# Nanobody mutations against a Nocardia recombinase catalytic domain

The nanobody covers a surface of helices, a β-strand and adjoining loops on its target, a resolvase/invertase-type recombinase catalytic domain-containing protein from Nocardia. All structures and binding outcomes here are predictions, with no experimental data behind them.

Target sequence: MAEIALGYIRLDQSGSDHAGEERAIRALAERRGYREPEVLVVDRDALMPTLLLVQTIRRVGASVVIAPTREHIWTARRGLTEEVTVIVVAPEQVWERGHRWAPFGSSESGVGS

Starting nanobody: AVQLQASGGGFVQPGGSLRLSCAASGFTFSNYYMGWFRQAPGKEREFVSYINTNGGITYYADSVKGRFTISRDNSKNTVYLQMNSLRAEDTATYYCAKAPLGTTSSTREFYDYWGQGTQVTVSS

Modelled complex:
Amino acid sequence: MAEIALGYIRLDQSGSDHAGEERAIRALAERRGYREPEVLVVDRDALMPTLLLVQTIRRVGASVVIAPTREHIWTARRGLTEEVTVIVVAPEQVWERGHRWAPFGSSESGVGS
Amino acid sequence: AVQLQASGGGFVQPGGSLRLSCAASGFTFSNYYMGWFRQAPGKEREFVSYINTNGGITYYADSVKGRFTISRDNSKNTVYLQMNSLRAEDTATYYCAKAPLGTTSSTREFYDYWGQGTQVTVSS
Repeated sequence: MAEIALGYIRLDQSGSDHAGEERAIRALAERRGYREPEVLVVDRDALMPTLLLVQTIRRVGASVVIAPTREHIWTARRGLTEEVTVIVVAPEQVWERGHRWAPFGSSESGVGS
Repeated sequence: AVQLQASGGGFVQPGGSLRLSCAASGFTFSNYYMGWFRQAPGKEREFVSYINTNGGITYYADSVKGRFTISRDNSKNTVYLQMNSLRAEDTATYYCAKAPLGTTSSTREFYDYWGQGTQVTVSS
């Protein structure tokens, strides 16, 4: 069976093309051989969106979370990589489950260049 | 109590059009995302479309994109689904659903309240 991916979109981090973000997540999932992902969408009114995301990961049995850009997952990145691999679409980047983030307060801007 | 009543289904020939309505009561309609799903006999209930609180954001399943349009009228507490260019594979019971505050999804499990559904039959 193909691995299960979960799409995640924070609308407060989206540009004007929400449908394009949904489509890009599904295209990445197809390219990597995942089943067509469910996509969770939240806005500023959602209560405890990181908790909801982790609960959803566990409920669907996802091993991967796919988001449009870093900004969608950045505040949740530490909790997410304890549970799953995280992939962002643009620019494409992967943080595997178990990734060790820099300590709190350190700069993580500049990608590993 | 939250109630969602879908209506507007019926029999239509291929290529025809129908407009479904879903009247909402028991909650502040304008605060919540709404969705449409459908279920054909022997199949799981599948996603059709969702719409945000003011209609500025919509999303459609690939199978209906370009043929179906979701809309809402918050003054009437009603969400609509305009279905054009209907095909035999669109035959199903159509359900409207209410999402929890600040969320939506293409997945039926995220919706907390459901209407009874309305039957759409497209003659082959």

Residues are numbered sequentially along each chain, without an antibody numbering scheme. The binder's third complementarity-determining region (CDR3) lies along the target strand from Val39 to Val42, reaching the flanking loops and the helix bearing Thr56. CDR2 faces the target's helical stretch from His18 to Arg26, and CDR1 meets target Leu11 and Asp43. Each trial mutates the template, meaning the best binder design so far, and is compared with it.

## 1. Tyr50Arg

Tyr50Arg is predicted to be a large loss for binding. In the template, this CDR2 tyrosine hydrogen-bonds to target His18 and Glu22. Arginine might seem a good partner for the glutamate, but the variant cannot be placed reliably on the target, so its contacts are unknown.

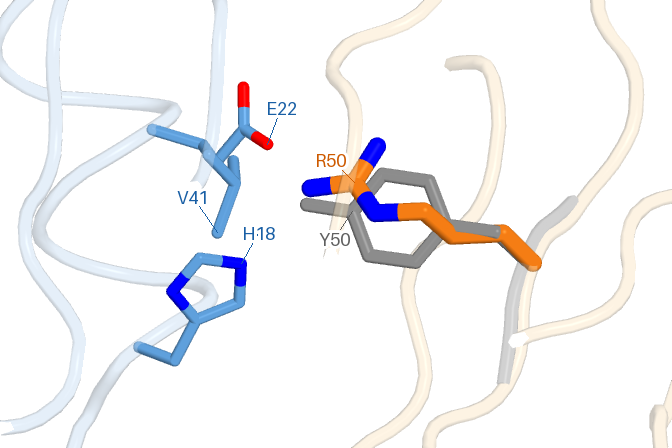
Tyr50Arg overlaid on the template's pose near target His18, Glu22 and Val41, with the old side chain gray, the new one orange and target residues blue. Only one of the repeated predictions is pictured each time, with dashes for its possible hydrogen bonds; a bond that most other predictions lack is treated as absent in the text.

## 2. Glu109Arg

Against the template, the Glu109Arg variant is predicted to bind much more tightly. The original CDR3 glutamate sits near target Glu38, another negative charge. Arginine forms a salt bridge with Glu38 and rests against target Glu38, Arg59 and Val60. Turning repulsion into attraction probably outweighs the nearby positive charge of Arg59. This variant becomes the template.

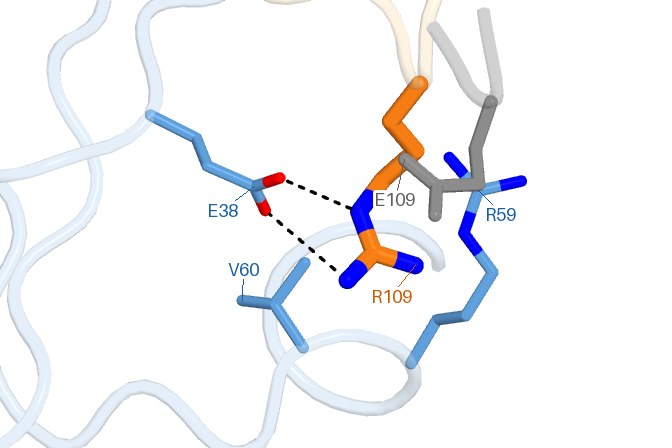
Glu109Arg with target Glu38, Arg59 and Val60.

## 3. Leu101Lys

With Leu101Lys swapped in, the nanobody is modelled as a stronger binder. Either side chain at this CDR3 position only grazes target Asp45 and Ala46, so direct contacts do not explain the gain. Longer-range attraction between lysine and the acidic loop may contribute. The mutation joins Arg109 in the template.

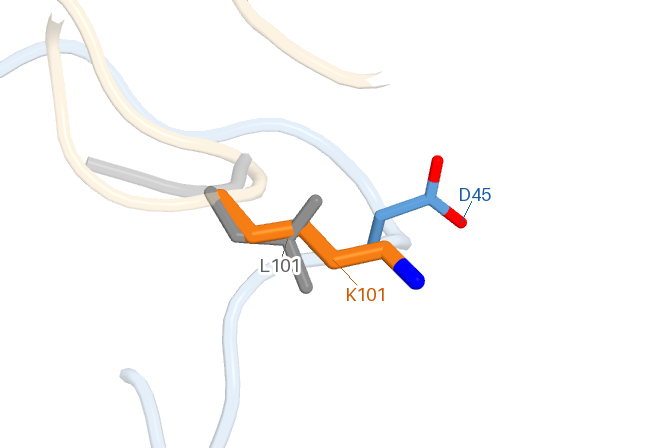
Leu101Lys with target Asp45.

## 4. Arg109Asn

With Arg109Asn in place, the binder is expected to bind far less well. Arginine forms a salt bridge with target Glu38 and lies against Val60, whereas asparagine keeps no consistent contact. It is probably too short to reach, and it has no charge to offer.

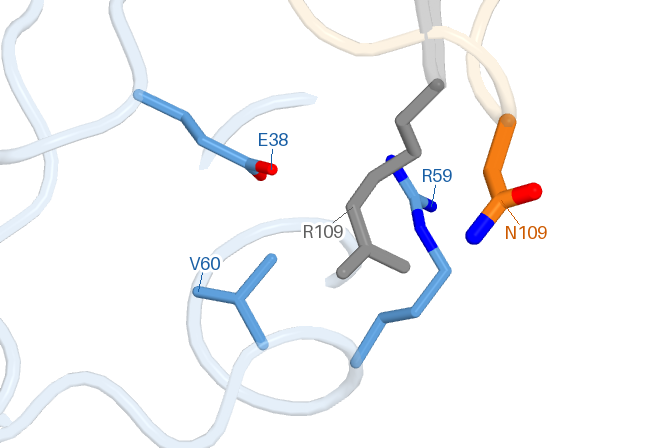
Arg109Asn with target Glu38, Arg59 and Val60.

## 5. Phe110Gln

For predicted binding, Phe110Gln is detrimental. The CDR3 phenylalanine lies against target Glu38, Leu40 and Thr56, of which glutamine retains only Leu40. Binder Arg109 also shifts its packing from target Glu38 and Val60 to Arg59. The aromatic ring appears to fill this partly hydrophobic patch better and may help position its neighbor.

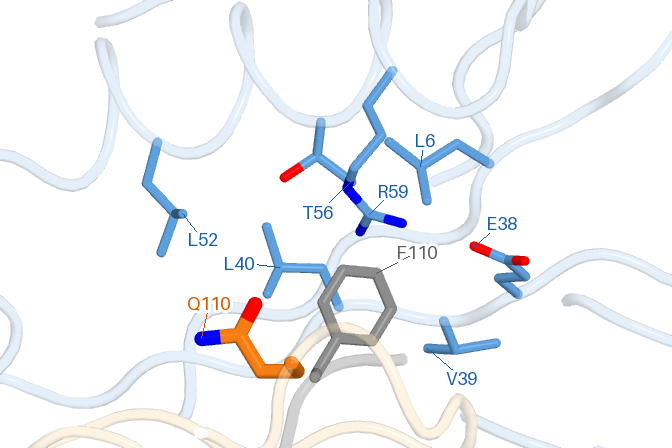
Phe110Gln with target Leu6, Glu38, Val39, Leu40, Leu52, Thr56 and Arg59.

## 6. Lys101Ile

Introducing Lys101Ile lowers the computed affinity. Lysine only brushes target Asp45 and Ala46, while isoleucine gains a hydrophobic contact with target Leu47. Since lysine outranks both leucine and isoleucine, positive charge near this loop seems more useful than nonpolar packing.

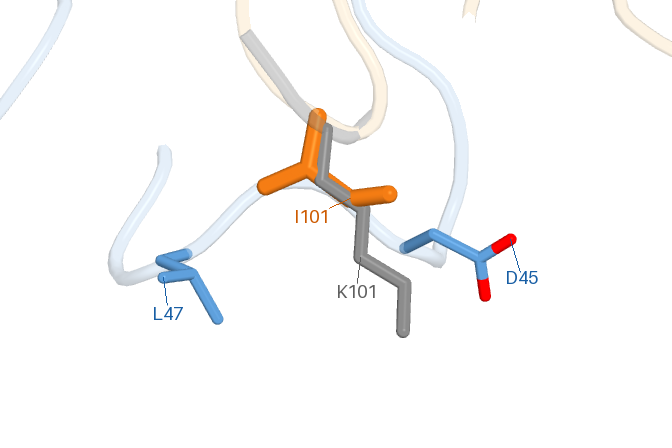
Lys101Ile with target Asp45 and Leu47.

## 7. Gly102Leu

Gly102Leu amounts to a large loss in predicted binding. The backbone of this CDR3 glycine hydrogen-bonds to the backbone of target Asp43, and with leucine no dependable binding arrangement emerges. So close an approach may leave no room for a bulky side chain, or may need a conformation that favors glycine.

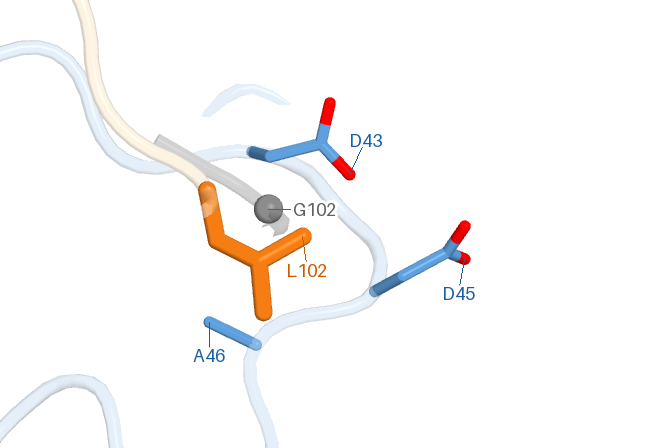
Gly102Leu with target Asp43, Asp45 and Ala46.

## 8. Tyr33Pro

Compared with the template, the Tyr33Pro variant is predicted to bind much more weakly. The CDR1 tyrosine rests on target Leu11 and Asp43 and hydrogen-bonds to the latter. The variant's placement is uncertain. Proline lacks both the aromatic ring and the hydroxyl, and it may also distort the local backbone.

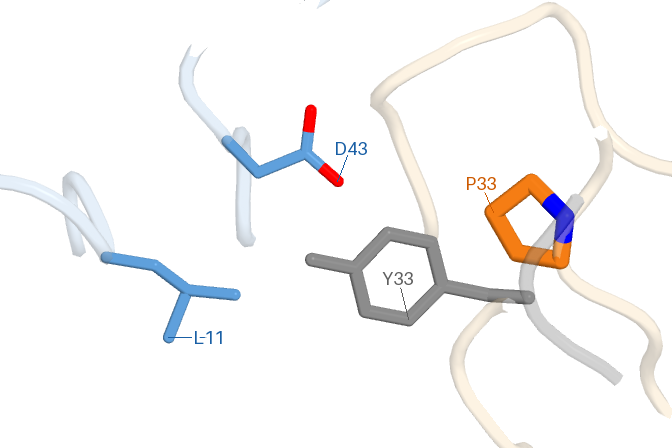
Tyr33Pro with target Leu11 and Asp43.

## 9. Tyr50Leu

Swapping in Tyr50Leu leaves a far weaker binder in the prediction. Tyrosine leans on target His18 and hydrogen-bonds to His18 and Glu22, while the leucine variant yields no trustworthy complex. Leucine's side chain cannot make those bonds, which suggests that hydrophobic bulk alone is insufficient here.

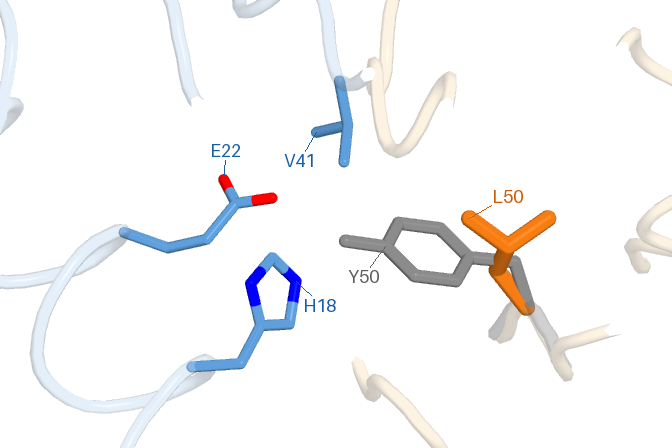
Tyr50Leu overlaid on the template's pose, with target His18, Glu22 and Val41.

## 10. Tyr50Arg

With Tyr50Arg placed in a template that now carries Lys101 and Arg109, binding is expected to be much poorer. The tyrosine that bonds to target His18 and Glu22 is gone, and the binder again has no well-defined position. The improvements in CDR3 apparently cannot compensate.

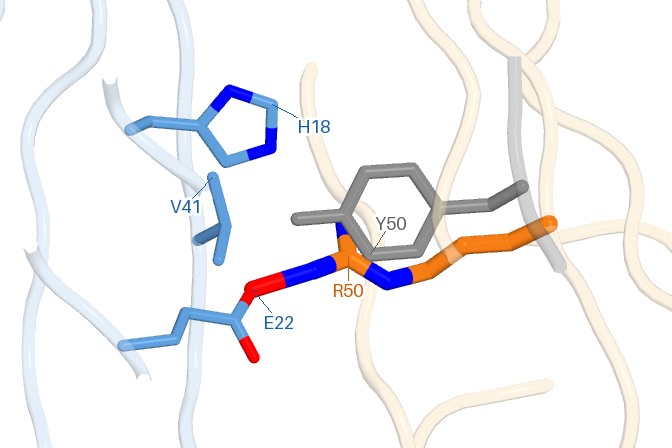
Tyr50Arg with target His18, Glu22 and Val41.

## 11. Tyr59Lys

In terms of modelled binding, Tyr59Lys is strongly detrimental. The CDR2 tyrosine lies against target Ala19 and Glu22. Lysine instead forms a salt bridge with Glu22, while binder Tyr50 loses its hydrogen bond to that residue. The new charge pair seems a poor exchange for the ring's fit and the neighboring bond.

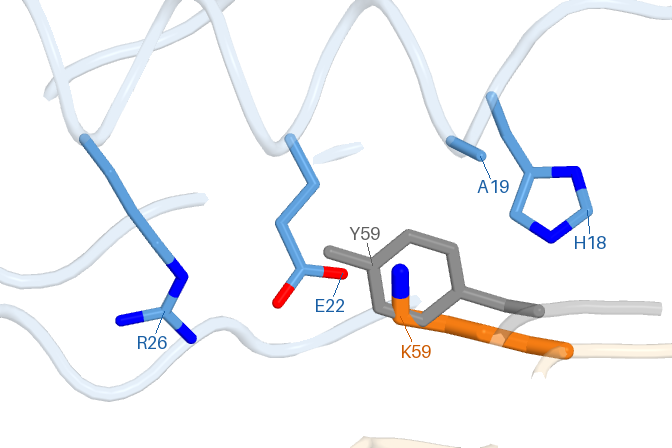
Tyr59Lys with target His18, Ala19, Glu22 and Arg26.

## 12. Tyr59Trp

Introducing Tyr59Trp sharply lowers the predicted affinity. Tryptophan preserves the packing against target Ala19 and Glu22 and adds a hydrogen bond to Glu22, so the contacts do not account for the drop. Taken with the lysine result, this may reflect a preference for tyrosine's particular size and shape.

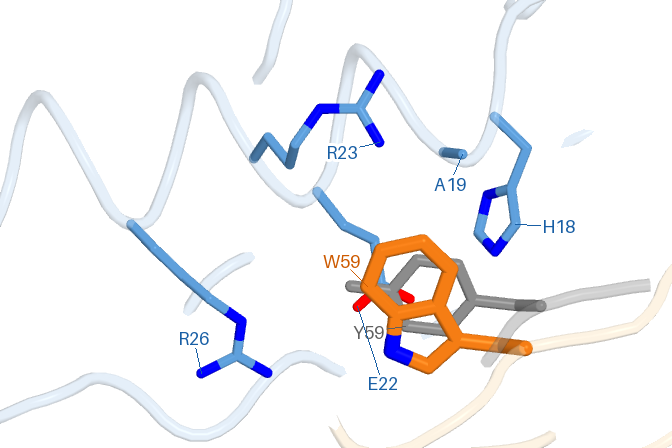
Tyr59Trp with target His18, Ala19, Glu22, Arg23 and Arg26.

## 13. Ser105Asp

Ser105Asp is computed to be a major loss for binding. The CDR3 serine hydrogen-bonds to the backbone of target Val39, and the variant cannot be positioned with any certainty. Aspartate lacks serine's hydrogen-bond donor and would bring negative charge near target Glu38, either of which could be responsible.

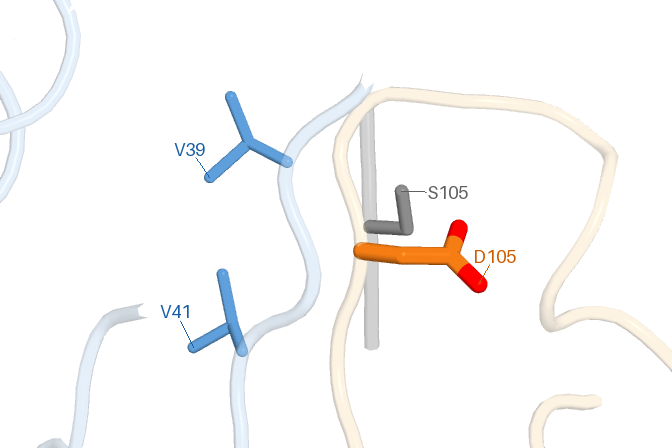
Ser105Asp overlaid on the template's pose, with target Val39 and Val41.

## 14. Thr104Val

Relative to the template, the Thr104Val variant is predicted to bind far more weakly. Both residues at this CDR3 position pack against target Val41 and pair with it through a backbone hydrogen bond. Binder Tyr59 even gains a hydrogen bond to target Glu22, so the contacts leave the loss unexplained. Valine has a methyl in place of threonine's hydroxyl, which hints that the hydroxyl matters, perhaps for loop shape.

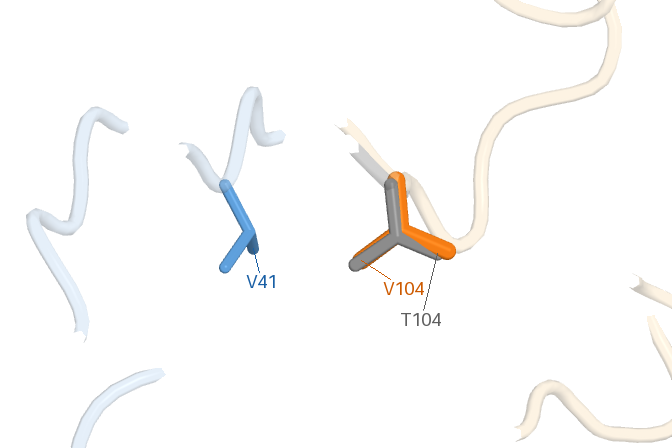
Thr104Val with target Val41.

## 15. Thr104Met

With Thr104Met swapped in, the modelled binder ends up much weaker. Threonine sits against target Val41, backbone bonded to backbone, whereas methionine gives no credible bound structure. Like valine, it lacks the hydroxyl, and its extra length may also crowd the strand.

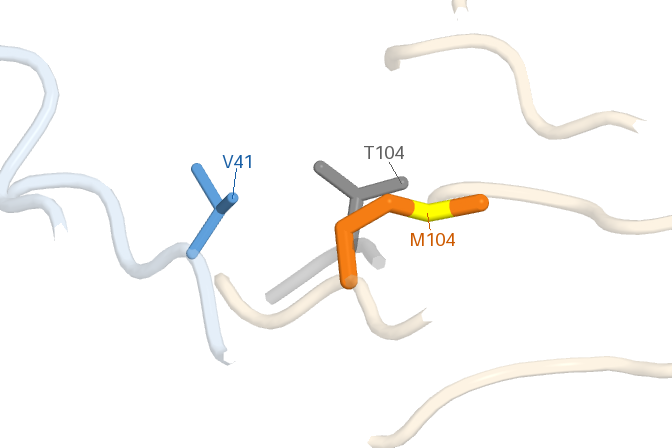
Thr104Met with target Val41.

## 16. Thr107Ser

With Thr107Ser in place, the nanobody is expected to bind better. The CDR3 threonine rests against target Glu38, and serine keeps that contact while also hydrogen-bonding to it. Removing the methyl may let the hydroxyl orient more readily, although threonine makes this bond in the starting design. The template now carries Ser107 alongside Lys101 and Arg109.

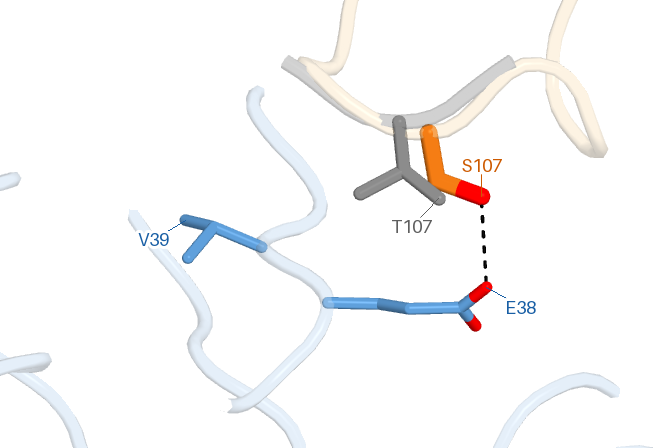
Thr107Ser with target Glu38 and Val39.

## 17. Ile57Phe

As far as predicted binding goes, Ile57Phe is roughly neutral. Both side chains at this CDR2 position lie against target Leu11 and His18, and binder Tyr59 picks up a contact with His18. The site appears to accept either hydrophobic shape. The template keeps isoleucine.

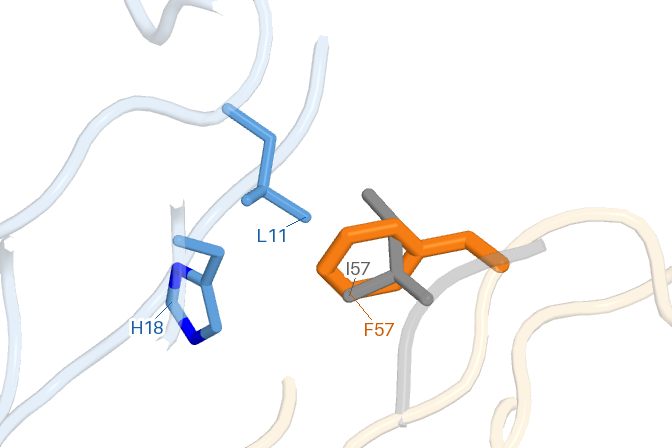
Ile57Phe with target Leu11 and His18.

## 18. Thr103Ala

Introducing Thr103Ala greatly lowers the computed affinity. The CDR3 threonine only skims target Val41, Val42, Ala46 and Leu52, while alanine settles against Val42. Elsewhere, binder Tyr33, Ile57 and Lys101 lose their packing with target Leu11, His18 and Asp45, respectively. Binder Tyr59 gains a hydrogen bond to target Glu22, and binder Phe110 reaches target Leu52. Such scattered changes suggest that threonine helps set how the whole binder sits.

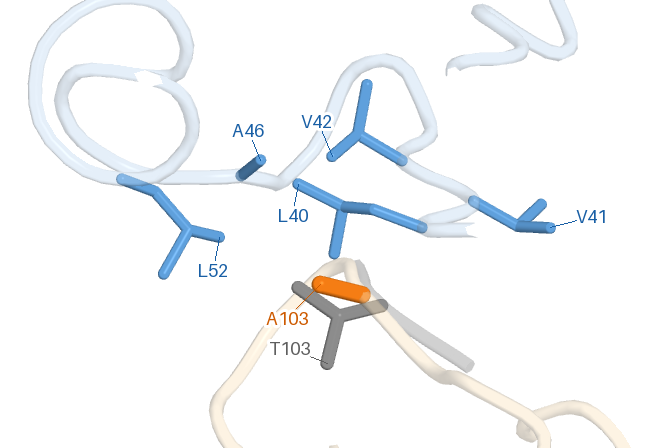
Thr103Ala with target Leu40, Val41, Val42, Ala46 and Leu52.

## 19. Arg109Glu

Arg109Glu is a large predicted loss for binding. The restored glutamate forms a salt bridge with target Arg59 but gives up arginine's bridge to target Glu38 and its packing against Glu38 and Val60. Either charge can find a partner here, yet pairing with Glu38, together with that packing, appears much more valuable.

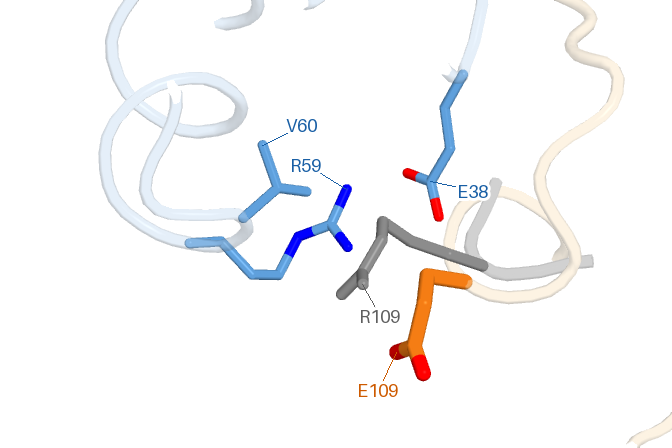
Arg109Glu with target Glu38, Arg59 and Val60.

## The resulting design and the target's preferences

The best design overall carries Leu101Lys/Thr107Ser/Glu109Arg. It is predicted to bind far better than the starting nanobody, with a confidently modelled interface.

Final sequence: AVQLQASGGGFVQPGGSLRLSCAASGFTFSNYYMGWFRQAPGKEREFVSYINTNGGITYYADSVKGRFTISRDNSKNTVYLQMNSLRAEDTATYYCAKAPKGTTSSSRRFYDYWGQGTQVTVSS

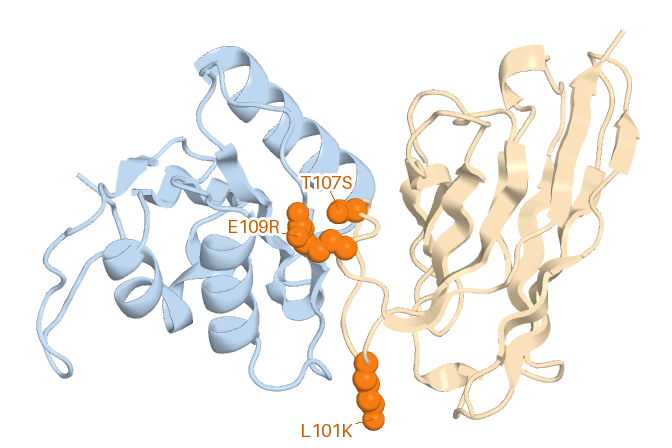
The whole final complex, with the target pale blue, the binder pale orange and the side chains that differ from the start as orange spheres.

The predictions favor a CDR3 that lies closely along the target strand. Binder Gly102 and Thr104 pair with the backbone of target Asp43 and Val41, binder Ser105 bonds to the backbone of target Val39, and binder Thr103 seems to support the arrangement. Glycine and small hydroxyl-bearing residues suit this stretch, where every replacement tried carries a large predicted cost. Binder Ser106 hydrogen-bonds to target Arg26 but is untested.

Around this stretch, the predictions favor complementing the target's acidic loops. Target Glu38 is best served by arginine at binder position 109 and serine at 107, and the loop around target Asp45 by lysine at 101. Binder Phe110 supplies a hydrophobic ring against target Leu40 and Thr56.

In CDR1 and CDR2, tyrosine is preferred at 33 against target Leu11 and Asp43, at 50 against His18 and Glu22, and at 59 against Ala19 and Glu22. Binder position 57 accepts isoleucine or phenylalanine.

The predictions argue against replacing these tyrosines, adding bulk or removing hydroxyls at binder positions 102 to 105, and giving up the positive charge at 101 or 109. A new contact alone is a poor reason to keep a mutation, since several variants gain a salt bridge, hydrogen bond or hydrophobic contact and still lose predicted affinity.